The target was a nucleotidyltransferase domain protein from Moorella: MMAAKDLAIARKVKERLTGKIPLYEVRLFGSRARGQASPDSDLDLYLETGPLSREQKRLISEVAWEVGFENDVVIVPLAVNRNEALNGPFSISPLYRSIKKEGIKV

The starting binder was an antibody Fv: VH: DVQLQESGPGLVKPSQSLSLTCSVTGYSITGGYGWNWIRQFPGNKLEWMGYIRSKELIKYNPSLKNRVSITRDTSKNQFFLKLNSVTAEDTARYYCTREYAGFDYWGQGTLVTVSA VL: DIVMTQSQKFMSTSVGDRVSITCKASQNIFNFLAWYQQKPGQSPKLLIYSADLQHTGVPDRFTGSGSGTDFTLTINNMKSEDLADYFCQQGLSLPYTFGAGTKLELK

In silico complex, binder last:
């Protein structure tokens, strides 16, 4: 069972990035989305984005670390360019399919 | 600026435990980041041993088979490594590091030799 | 464990050259890749994180590229002070793992 706290944490990441990077979609995925997480499991976030500048890549890392520290969890932000997510090799990967099938939209 | 310094015994006998201290200056270990131990074997191979990020967030390399523990004393701004049941294969240079997307600060490292 | 392979243990180069050091991950690690420089008797020094982001104070001649499984550290205009061991490291999943290193040597 996915905890409401995990979704709230994911929303904080989305909120801090919205308007600052070209962010199309955020999904919580992995063991926390499947309800199989231990208390110290990573919080895996899929971030579907447009092209990112170096500054925007740094911001994603900063936000993940800050929100993670505030909520006592390790946040792993997997930023994937939308074109690669839809049309590149990642689009047919088991991971991408799992994210879209089982991931919880934030 | 941020500095990390390892200290502890340089010689440990087989089957005993090694204990190391990392003293941090210039940044509070409760202020964020990950606080890691990494060792470098003869021949230069690097191995991540574990981290402490908070009271509740401590992780270890499974290859160490529960021989390792990492703790901290926030009043002294120090964190610690304990490695139990050592053998000659644990001879290495031990580093403490700060983690932020990579290991951005390293101590100078301390050589620990395990020998009878 | 994710295995990080640096296929070249040694590379011979000359001052002024463009040098490329490669690293391959055994599975997709996206951009969770860092590069370190280590000179004799010194601790490793972070050069690149997130595959292509320079750490503060790193000279512009050091650039990182790649994503997924194949990564490259490029040194443009090689200088004598760049003679060192170079290691890649994945930071996607625990345990974090390092490549075996590549040593740059003068021809």
């Amino acid at each position: 069972m996915m905890a409401a706290k995990d979704l709230a944490i994911a929303r904080k990441v989305k909120e801090r990035l919205t308007g600052k990077i070209p962010l199309y979609e955020v999904r919580l995925f992995g063991s926390r989305a499947r309800g199989q997480a231990s208390p110290d499991s990573d919080l895996d976030l899929y971030l579907e984005t447009g092209p990112l500048s170096r500054e925007q890549k740094r911001l994603i890392s900063e936000v993940a670390w800050e929100v993670g520290f505030e909520n006592d969890v390790v946040i792993v932000p997997l930023a994937v360019n939308r074109n690669e997510a839809l049309n590149g090799p990642f689009s047919i990967s088991p991971l991408y399919r799992s994210i879209k099938k089982e991931g919880i939209k934030v | 600026d941020v500095q990390l310094q390892e200290s502890g015994p340089g010689l440990v006998k087989p089957s005993q435990s090694l204990s190391l201290t990392c003293s941090v200056t210039g940044y509070s270990i409760t202020g964020g980041y990950g606080w890691n131990w990494i060792r470098q074997f003869p021949g230069n191979k690097l191995e991540w041993m574990g981290y402490i990020r908070s009271k509740e967030l401590i992780k270890y390399n499974p290859s160490l088979k529960n021989r390792v523990s990492i703790t901290r004393d926030t009043s002294k701004n120090q964190f610690f490594l304990k490695l139990n049941s050592v053998t000659a294969e644990d001879t290495a240079r031990y580093y403490c590091t700060r983690e932020y997307a990579g290991f951005d600060y390293w101590g100078q490292g301390t050589l620990v030799t395990v020998s009878a | 464990d994710i295995v990080m392979t640096q296929s070249q243990k040694f590379m011979s180069t000359s001052v002024g050259d463009r040098v490329s050091i490669t690293c391959k991950a055994s599975q997709n690690i996206f951009n969770f890749l860092a590069w370190y420089q280590q000179k004799p008797g010194q601790s490793p020094k972070l050069l690149i994180y997130s595959a292509d982001l320079q750490h503060t104070g790193v000279p512009d001649r050091f650039t990182g590229s790649g994503s997924g499984t194949d990564f490259t550290l490029t040194i443009n205009n090689m200088k004598s002070e760049d003679l060192a061991d170079y290691f890649c490291q994945q930071g996607l999943s625990l345990p974090y793992t390092f490549g075996a290193g590549t040593k740059l040597e003068l021809k």

The site combined a helix carrying R54, K57, R58, E62, W65, E66 and F69 with a hydrophobic stretch from V73 to L78, bordered by D40, D72, F90 and L95. Target residues are unprefixed, while H: and L: mark the binder's heavy and light chains, each numbered sequentially. All structures and binding effects described here were computed, and none is an experimental finding.

## Step 1: H:Y100R

In CDR-H3, H:Y100 rested against E62 and W65 before its replacement by arginine. Predicted binding moved upward, and the variant became the running best. Arginine kept the W65 contact and formed salt bridges with E62 and E66, suggesting that a long cationic side chain suited this acidic part of the helix.

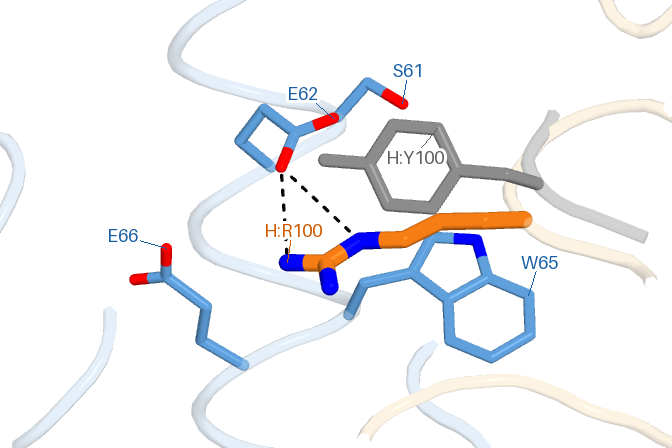
H:Y100R near S61, E62, W65 and E66, with the old side chain gray, the new one orange and target residues blue. These views use one predicted model apiece and draw its polar contacts as dashes; the discussion ignores those that don't recur across predictions.

## Step 2: H:R53I

Isoleucine replaced H:R53, a CDR-H2 residue lying against W65. Modelled binding was on par with that of the running best, which was retained. Isoleucine contacted both W65 and F69, so nonpolar packing could apparently stand in for arginine.

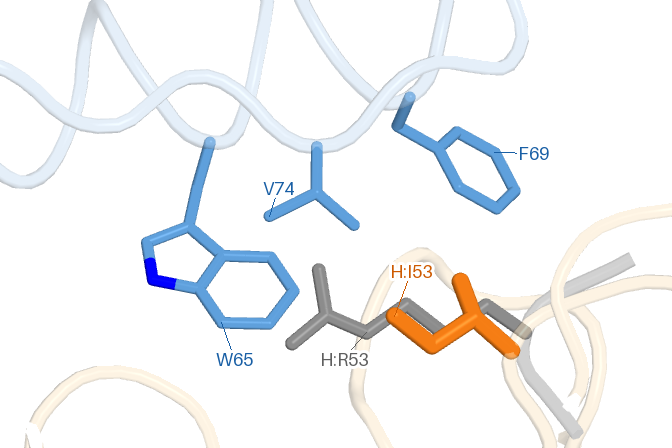
H:R53I beside W65, F69 and V74.

## Step 3: H:R53K

The same arginine, packed against W65, was next changed to lysine. The variant was predicted to bind far worse and was discarded. It could not be placed reliably on the target. Since isoleucine had been tolerated, side-chain shape probably mattered more here than positive charge.

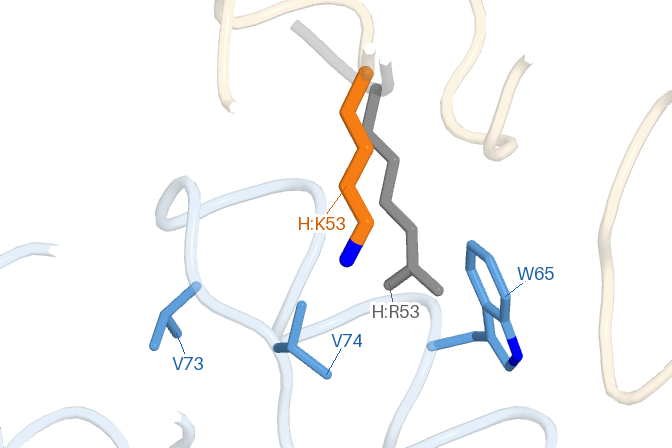
H:R53K laid onto the earlier design's pose, with W65, V73 and V74.

## Step 4: H:E99D/L:F32L

This step shortened H:E99, which met W65 from CDR-H3, and put leucine at L:F32, which covered V76 and P77 from CDR-L1. There was reason to expect much weaker binding, and the pair was dropped. Aspartate only grazed W65, and leucine held V76 but not P77. Both smaller residues seemed to lack reach, though their effects could not be separated.

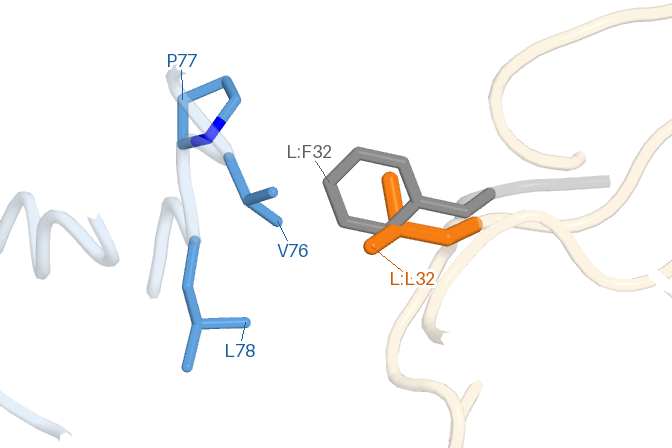
L:F32L beside V76, P77 and L78.

## Step 5: H:G31E/H:L57G/H:R100S

Before these substitutions, H:G31 in CDR-H1 brushed F69, H:L57 in CDR-H2 lay on V73 and V74, and H:R100 engaged E62, W65 and E66. Computed binding dropped steeply, and the running best stood. No dependable pose emerged, but removing a hydrophobic contact and the salt bridges together was a plausible cause.

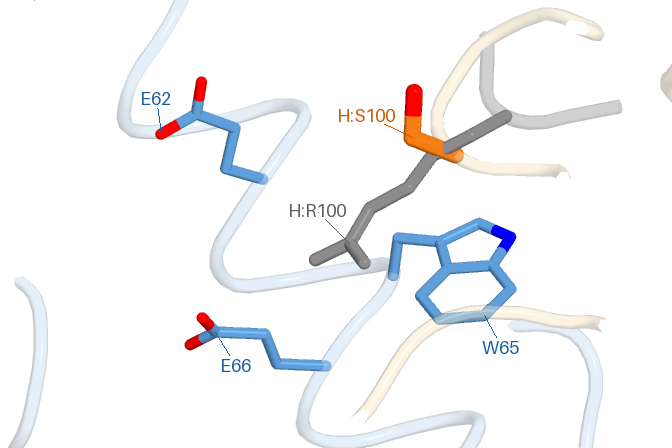
H:R100S with E62, W65 and E66.

## Step 6: L:Y49W/L:L53Y

Larger aromatics replaced framework residue L:Y49, which lightly touched R58, and L:L53 of CDR-L2, which lay along R54, K57 and R58. The modelled association deteriorated greatly, and neither was kept. The new contacts were uncertain; there may have been too little room against the helix.

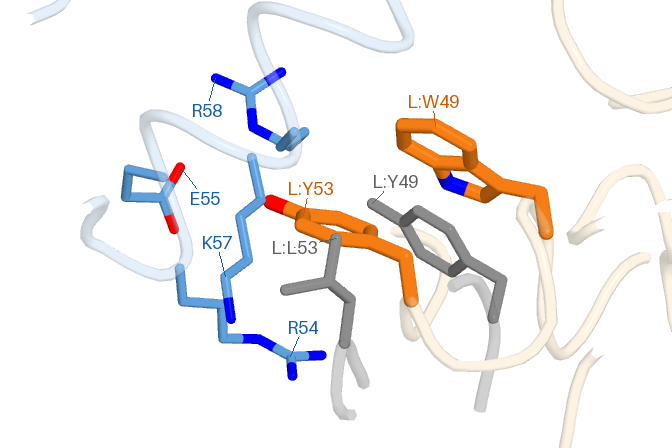
L:Y49W/L:L53Y near R54, E55, K57 and R58.

## Step 7: H:G32E/H:R100Y/L:D52E

These substitutions altered H:G32 of CDR-H1, which skimmed W65 and F69, and two salt-bridging residues: H:R100, paired with E62 and E66, and L:D52 of CDR-L2, paired with K57. The predicted direction was sharply downward, and the set was rejected. The complex could not be modelled with confidence. Undoing step 1 probably contributed, as might adding a carboxylate near an acidic surface.

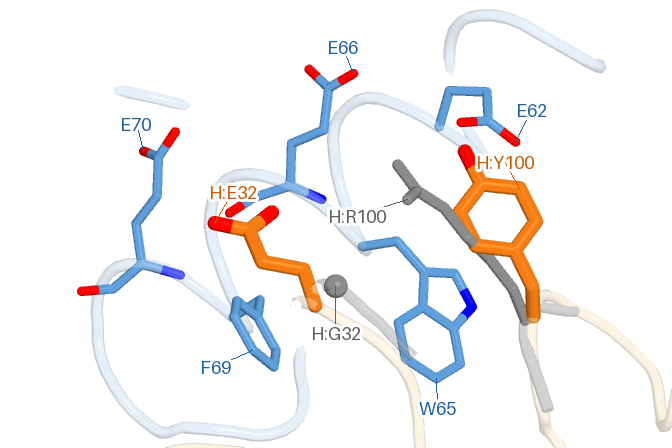
H:G32E/H:R100Y laid onto the earlier design's pose, with E62, W65, E66, F69 and E70.

## Step 8: H:E56R/H:K59R

Two CDR-H2 residues became arginine: H:E56, close to the like-charged D72, and H:K59, which touched D40 and hydrogen-bonded to its backbone. Predicted binding was stronger than that of the running best, which this variant replaced. H:R56 packed against D72, while H:R59 kept the lysine's contacts and added a salt bridge to D40. Better charge matching was the likely reason, although neither substitution was tested alone.

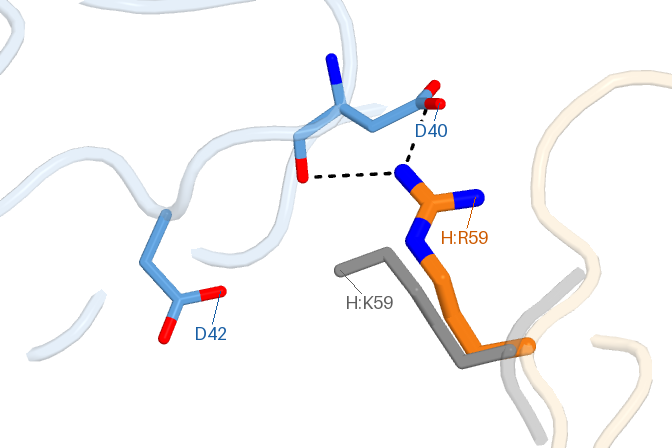
H:K59R beside D40 and D42.

## Step 9: H:S54D/H:R56Y

Both CDR-H2 residues changed here contacted D72, H:S54 by a hydrogen bond and H:R56 by packing. The variant was expected to bind far worse and was set aside. Its placement was unresolved, but introducing an acid and removing a base beside D72 plausibly created repulsion.

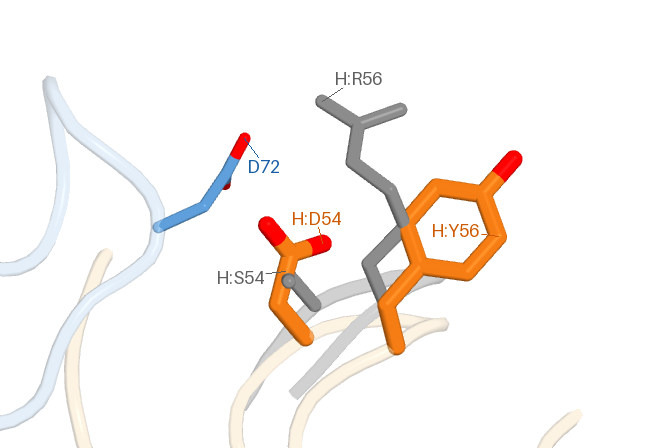
H:S54D/H:R56Y around D72.

## Step 10: H:Y33E/H:R56K

Glutamate replaced H:Y33, a CDR-H1 residue in marginal contact with W65, and lysine replaced H:R56 against D72. The prediction pointed to much weaker binding, so the running best remained. H:E33 packed against W65, but H:R53 and H:E99 lost that ring, with H:R53 shifting to V74. H:K56 only brushed D40 and D72. The new contacts apparently failed to compensate for those lost.

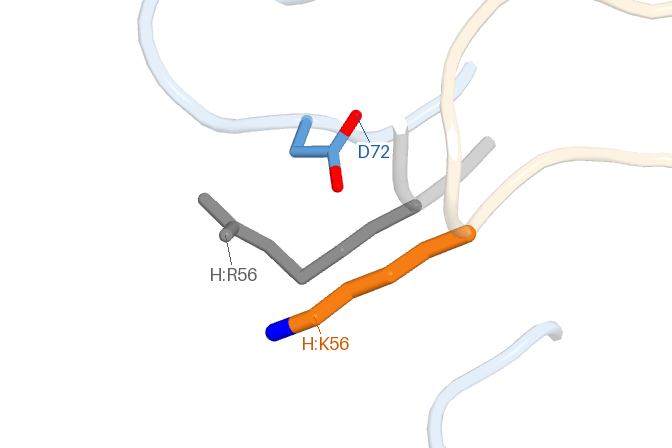
H:R56K beside D72.

## Step 11: H:R56E/H:R100Y

The starting residues were restored at H:R56, which lay against D72, and H:R100, which bridged to E62 and held W65 through packing and a backbone hydrogen bond. Computed binding fell markedly, and both arginines stayed. No trustworthy pose was obtained, but the loss was consistent with these acidic patches preferring cationic partners.

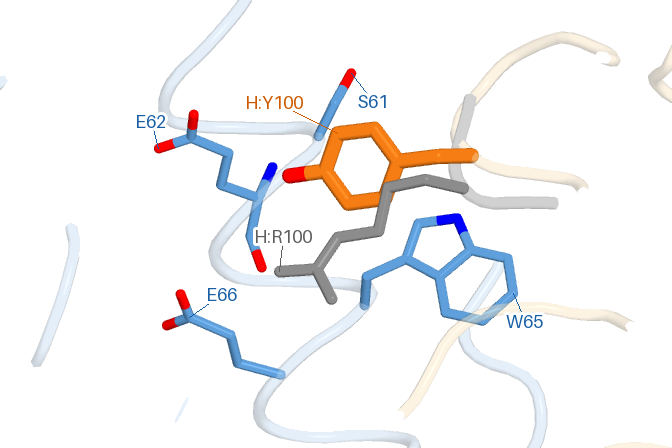
H:R100Y with S61, E62, W65 and E66.

## Step 12: H:S54D/L:Y49N/L:L53E

This set changed H:S54, hydrogen-bonded to D72, together with L:Y49 at the edge of R58 and L:L53 against R54, K57 and R58. The predicted association deteriorated severely, and the set was discarded. The binding geometry was uncertain. As in step 9, aspartate may have repelled D72, and any attraction of L:E53 to its basic neighbors was apparently insufficient.

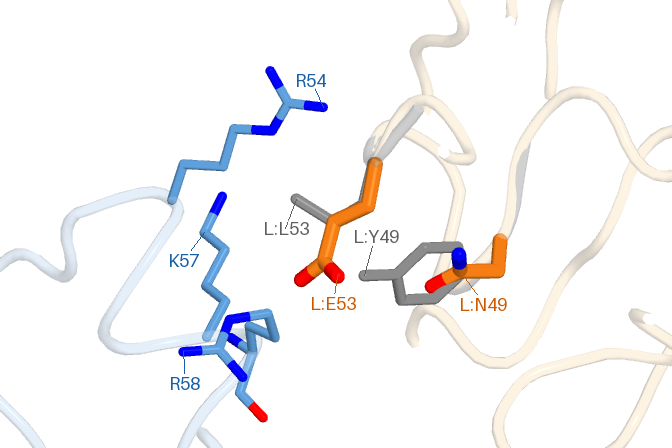
L:Y49N/L:L53E laid onto the earlier design's pose, with R54, K57 and R58.

## Step 13: H:Y51D/H:K55E/H:E99Q

Of the CDR-H2 residues replaced, H:Y51 grazed V74 and H:K55 had no persistent target contact; in CDR-H3, H:E99 rested on W65. Modelled binding moved upward, giving a new running best. Glutamine kept the W65 contact, neither new acid steadily touched the target, and H:R59 exchanged its packing and salt bridge with D40 for packing on V74. A neutral amide may have been easier to bury beside tryptophan, but the contacts did not clearly explain the gain.

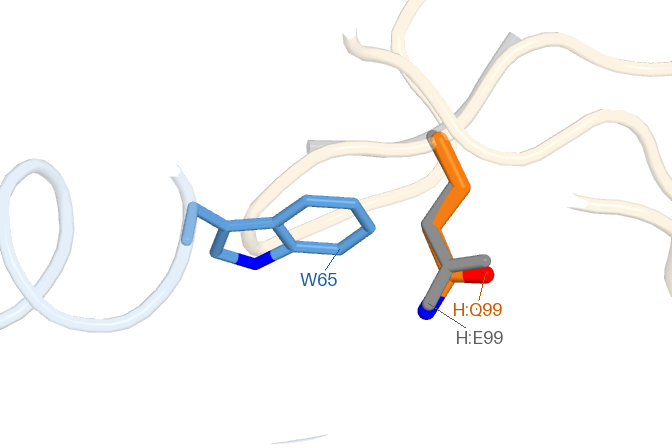
H:E99Q beside W65.

## Step 14: H:G34Y/H:R59I/L:F32W

These substitutions affected H:G34 of CDR-H1, just touching W65, H:R59 on V74, and L:F32 across V76, P77 and L78. Predicted binding was far weaker than that of the running best, which was kept. H:Y34 met W65, F69 and V74 and hydrogen-bonded to the V73 backbone, while H:I59 touched D40. L:W32 gained a hydrogen bond to the P77 backbone but lost L78. Meanwhile, H:R53 left W65, and H:S54 and H:R56 left D72, suggesting that added bulk had displaced CDR-H2.

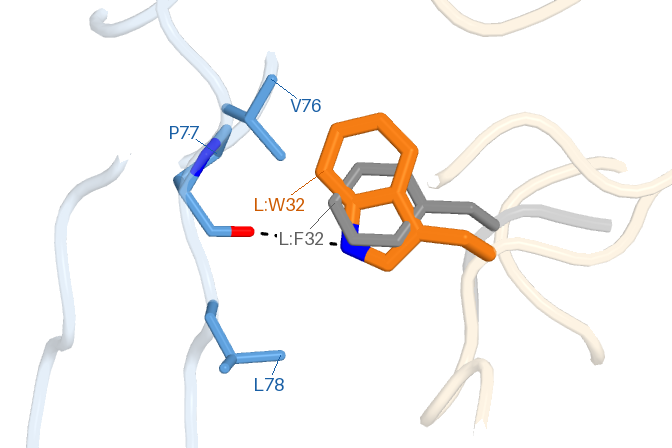
L:F32W with V76, P77 and L78.

## Step 15: H:G32Y/H:R56K/L:L92N

Here H:R56, against D72, was changed along with two lightly engaged residues: H:G32 near W65 and F69, and L:L92 of CDR-L3 near D42, V76 and L78. The variant was predicted to bind worse and was not adopted. H:Y32 reached E66, F69 and E70, H:R53 gained F69, H:K56 stayed on D72, and L:N92 no longer brushed L78. These contacts offered no clear explanation for the decline.

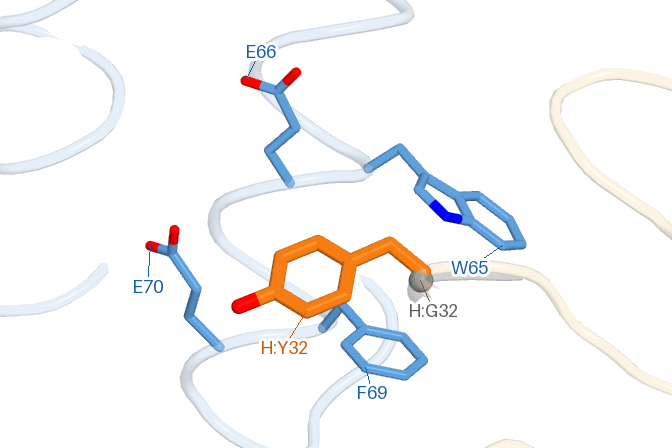
H:G32Y among W65, E66, F69 and E70.

## Step 16: H:G32I/H:G34R/L:F30M

Two CDR-H1 glycines bordering W65 were enlarged, and methionine replaced L:F30 of CDR-L1, which nestled against L78, F90 and L95. There was reason to expect far weaker binding, and none was retained. Both new heavy-chain side chains packed against W65 and its neighbors, but H:R53 moved from W65 to F69 and the G68 backbone, and H:S54 and H:R56 lost D72. Methionine reached only L78. Crowding, as inferred in step 14, and poorer hydrophobic coverage could both have contributed.

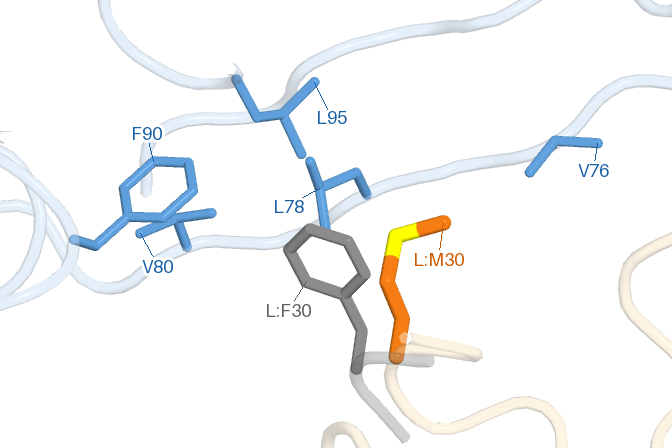
L:F30M with V76, L78, V80, F90 and L95.

## Step 17: H:T30L

Leucine replaced H:T30, a CDR-H1 residue in glancing contact with F69. The modelled association held about level, leaving the running best unchanged. Leucine also only grazed F69, so the position seemed peripheral.

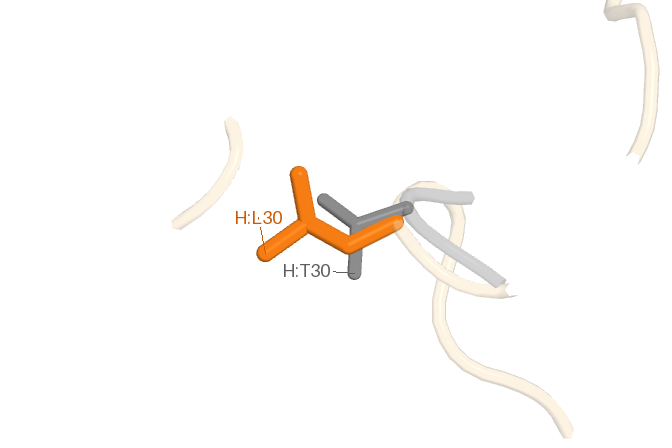
H:T30L, with no target residue close enough to be drawn.

## The resulting design

The best design overall came from step 13 and carried H:Y51D/H:K55E/H:E56R/H:K59R/H:E99Q/H:Y100R with an unchanged light chain. Its interface was confidently modelled, and it was predicted to bind far better than the starting Fv.

Its sequence was: VH: DVQLQESGPGLVKPSQSLSLTCSVTGYSITGGYGWNWIRQFPGNKLEWMGDIRSERLIRYNPSLKNRVSITRDTSKNQFFLKLNSVTAEDTARYYCTRQRAGFDYWGQGTLVTVSA VL: DIVMTQSQKFMSTSVGDRVSITCKASQNIFNFLAWYQQKPGQSPKLLIYSADLQHTGVPDRFTGSGSGTDFTLTINNMKSEDLADYFCQQGLSLPYTFGAGTKLELK

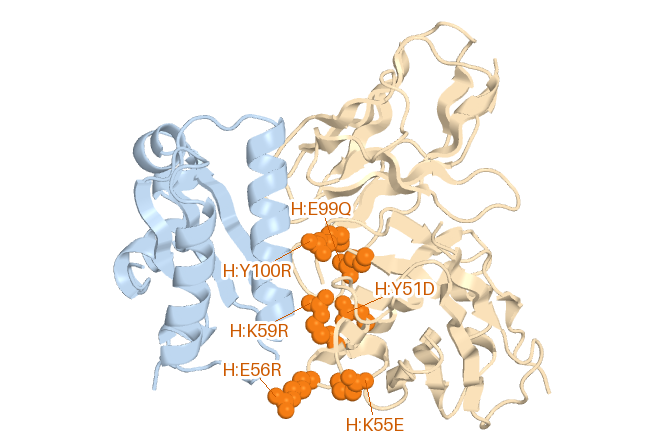
The whole final complex, with the target pale blue, the binder pale orange and side chains that differ from the start as orange spheres.

The predictions favored arginine at H:100, pairing with E62 while lying on W65; this was the only gain traced to a single substitution. Around W65 they also favored glutamine at H:99, as part of a group, and accepted arginine or isoleucine at H:53, but not lysine. Along D72 to V74, the preferred arrangement combined a hydrogen-bonding serine at H:54, a hydrophobic leucine at H:57 and arginines at H:56 and H:59.

On the light chain, the favored design kept phenylalanines at L:30 and L:32 over the hydrophobic patch, while L:Y49, L:D52 and L:L53 met the basic end of the helix with a hydrogen bond, a salt bridge and aliphatic packing, respectively. The predictions argued against acids facing D72, bulky replacements for H:G32 and H:G34, and smaller side chains at established packing positions, although these cautions rested on combined substitutions. Variants that added contacts while disturbing those already made with W65 and D72 were consistently predicted to bind worse.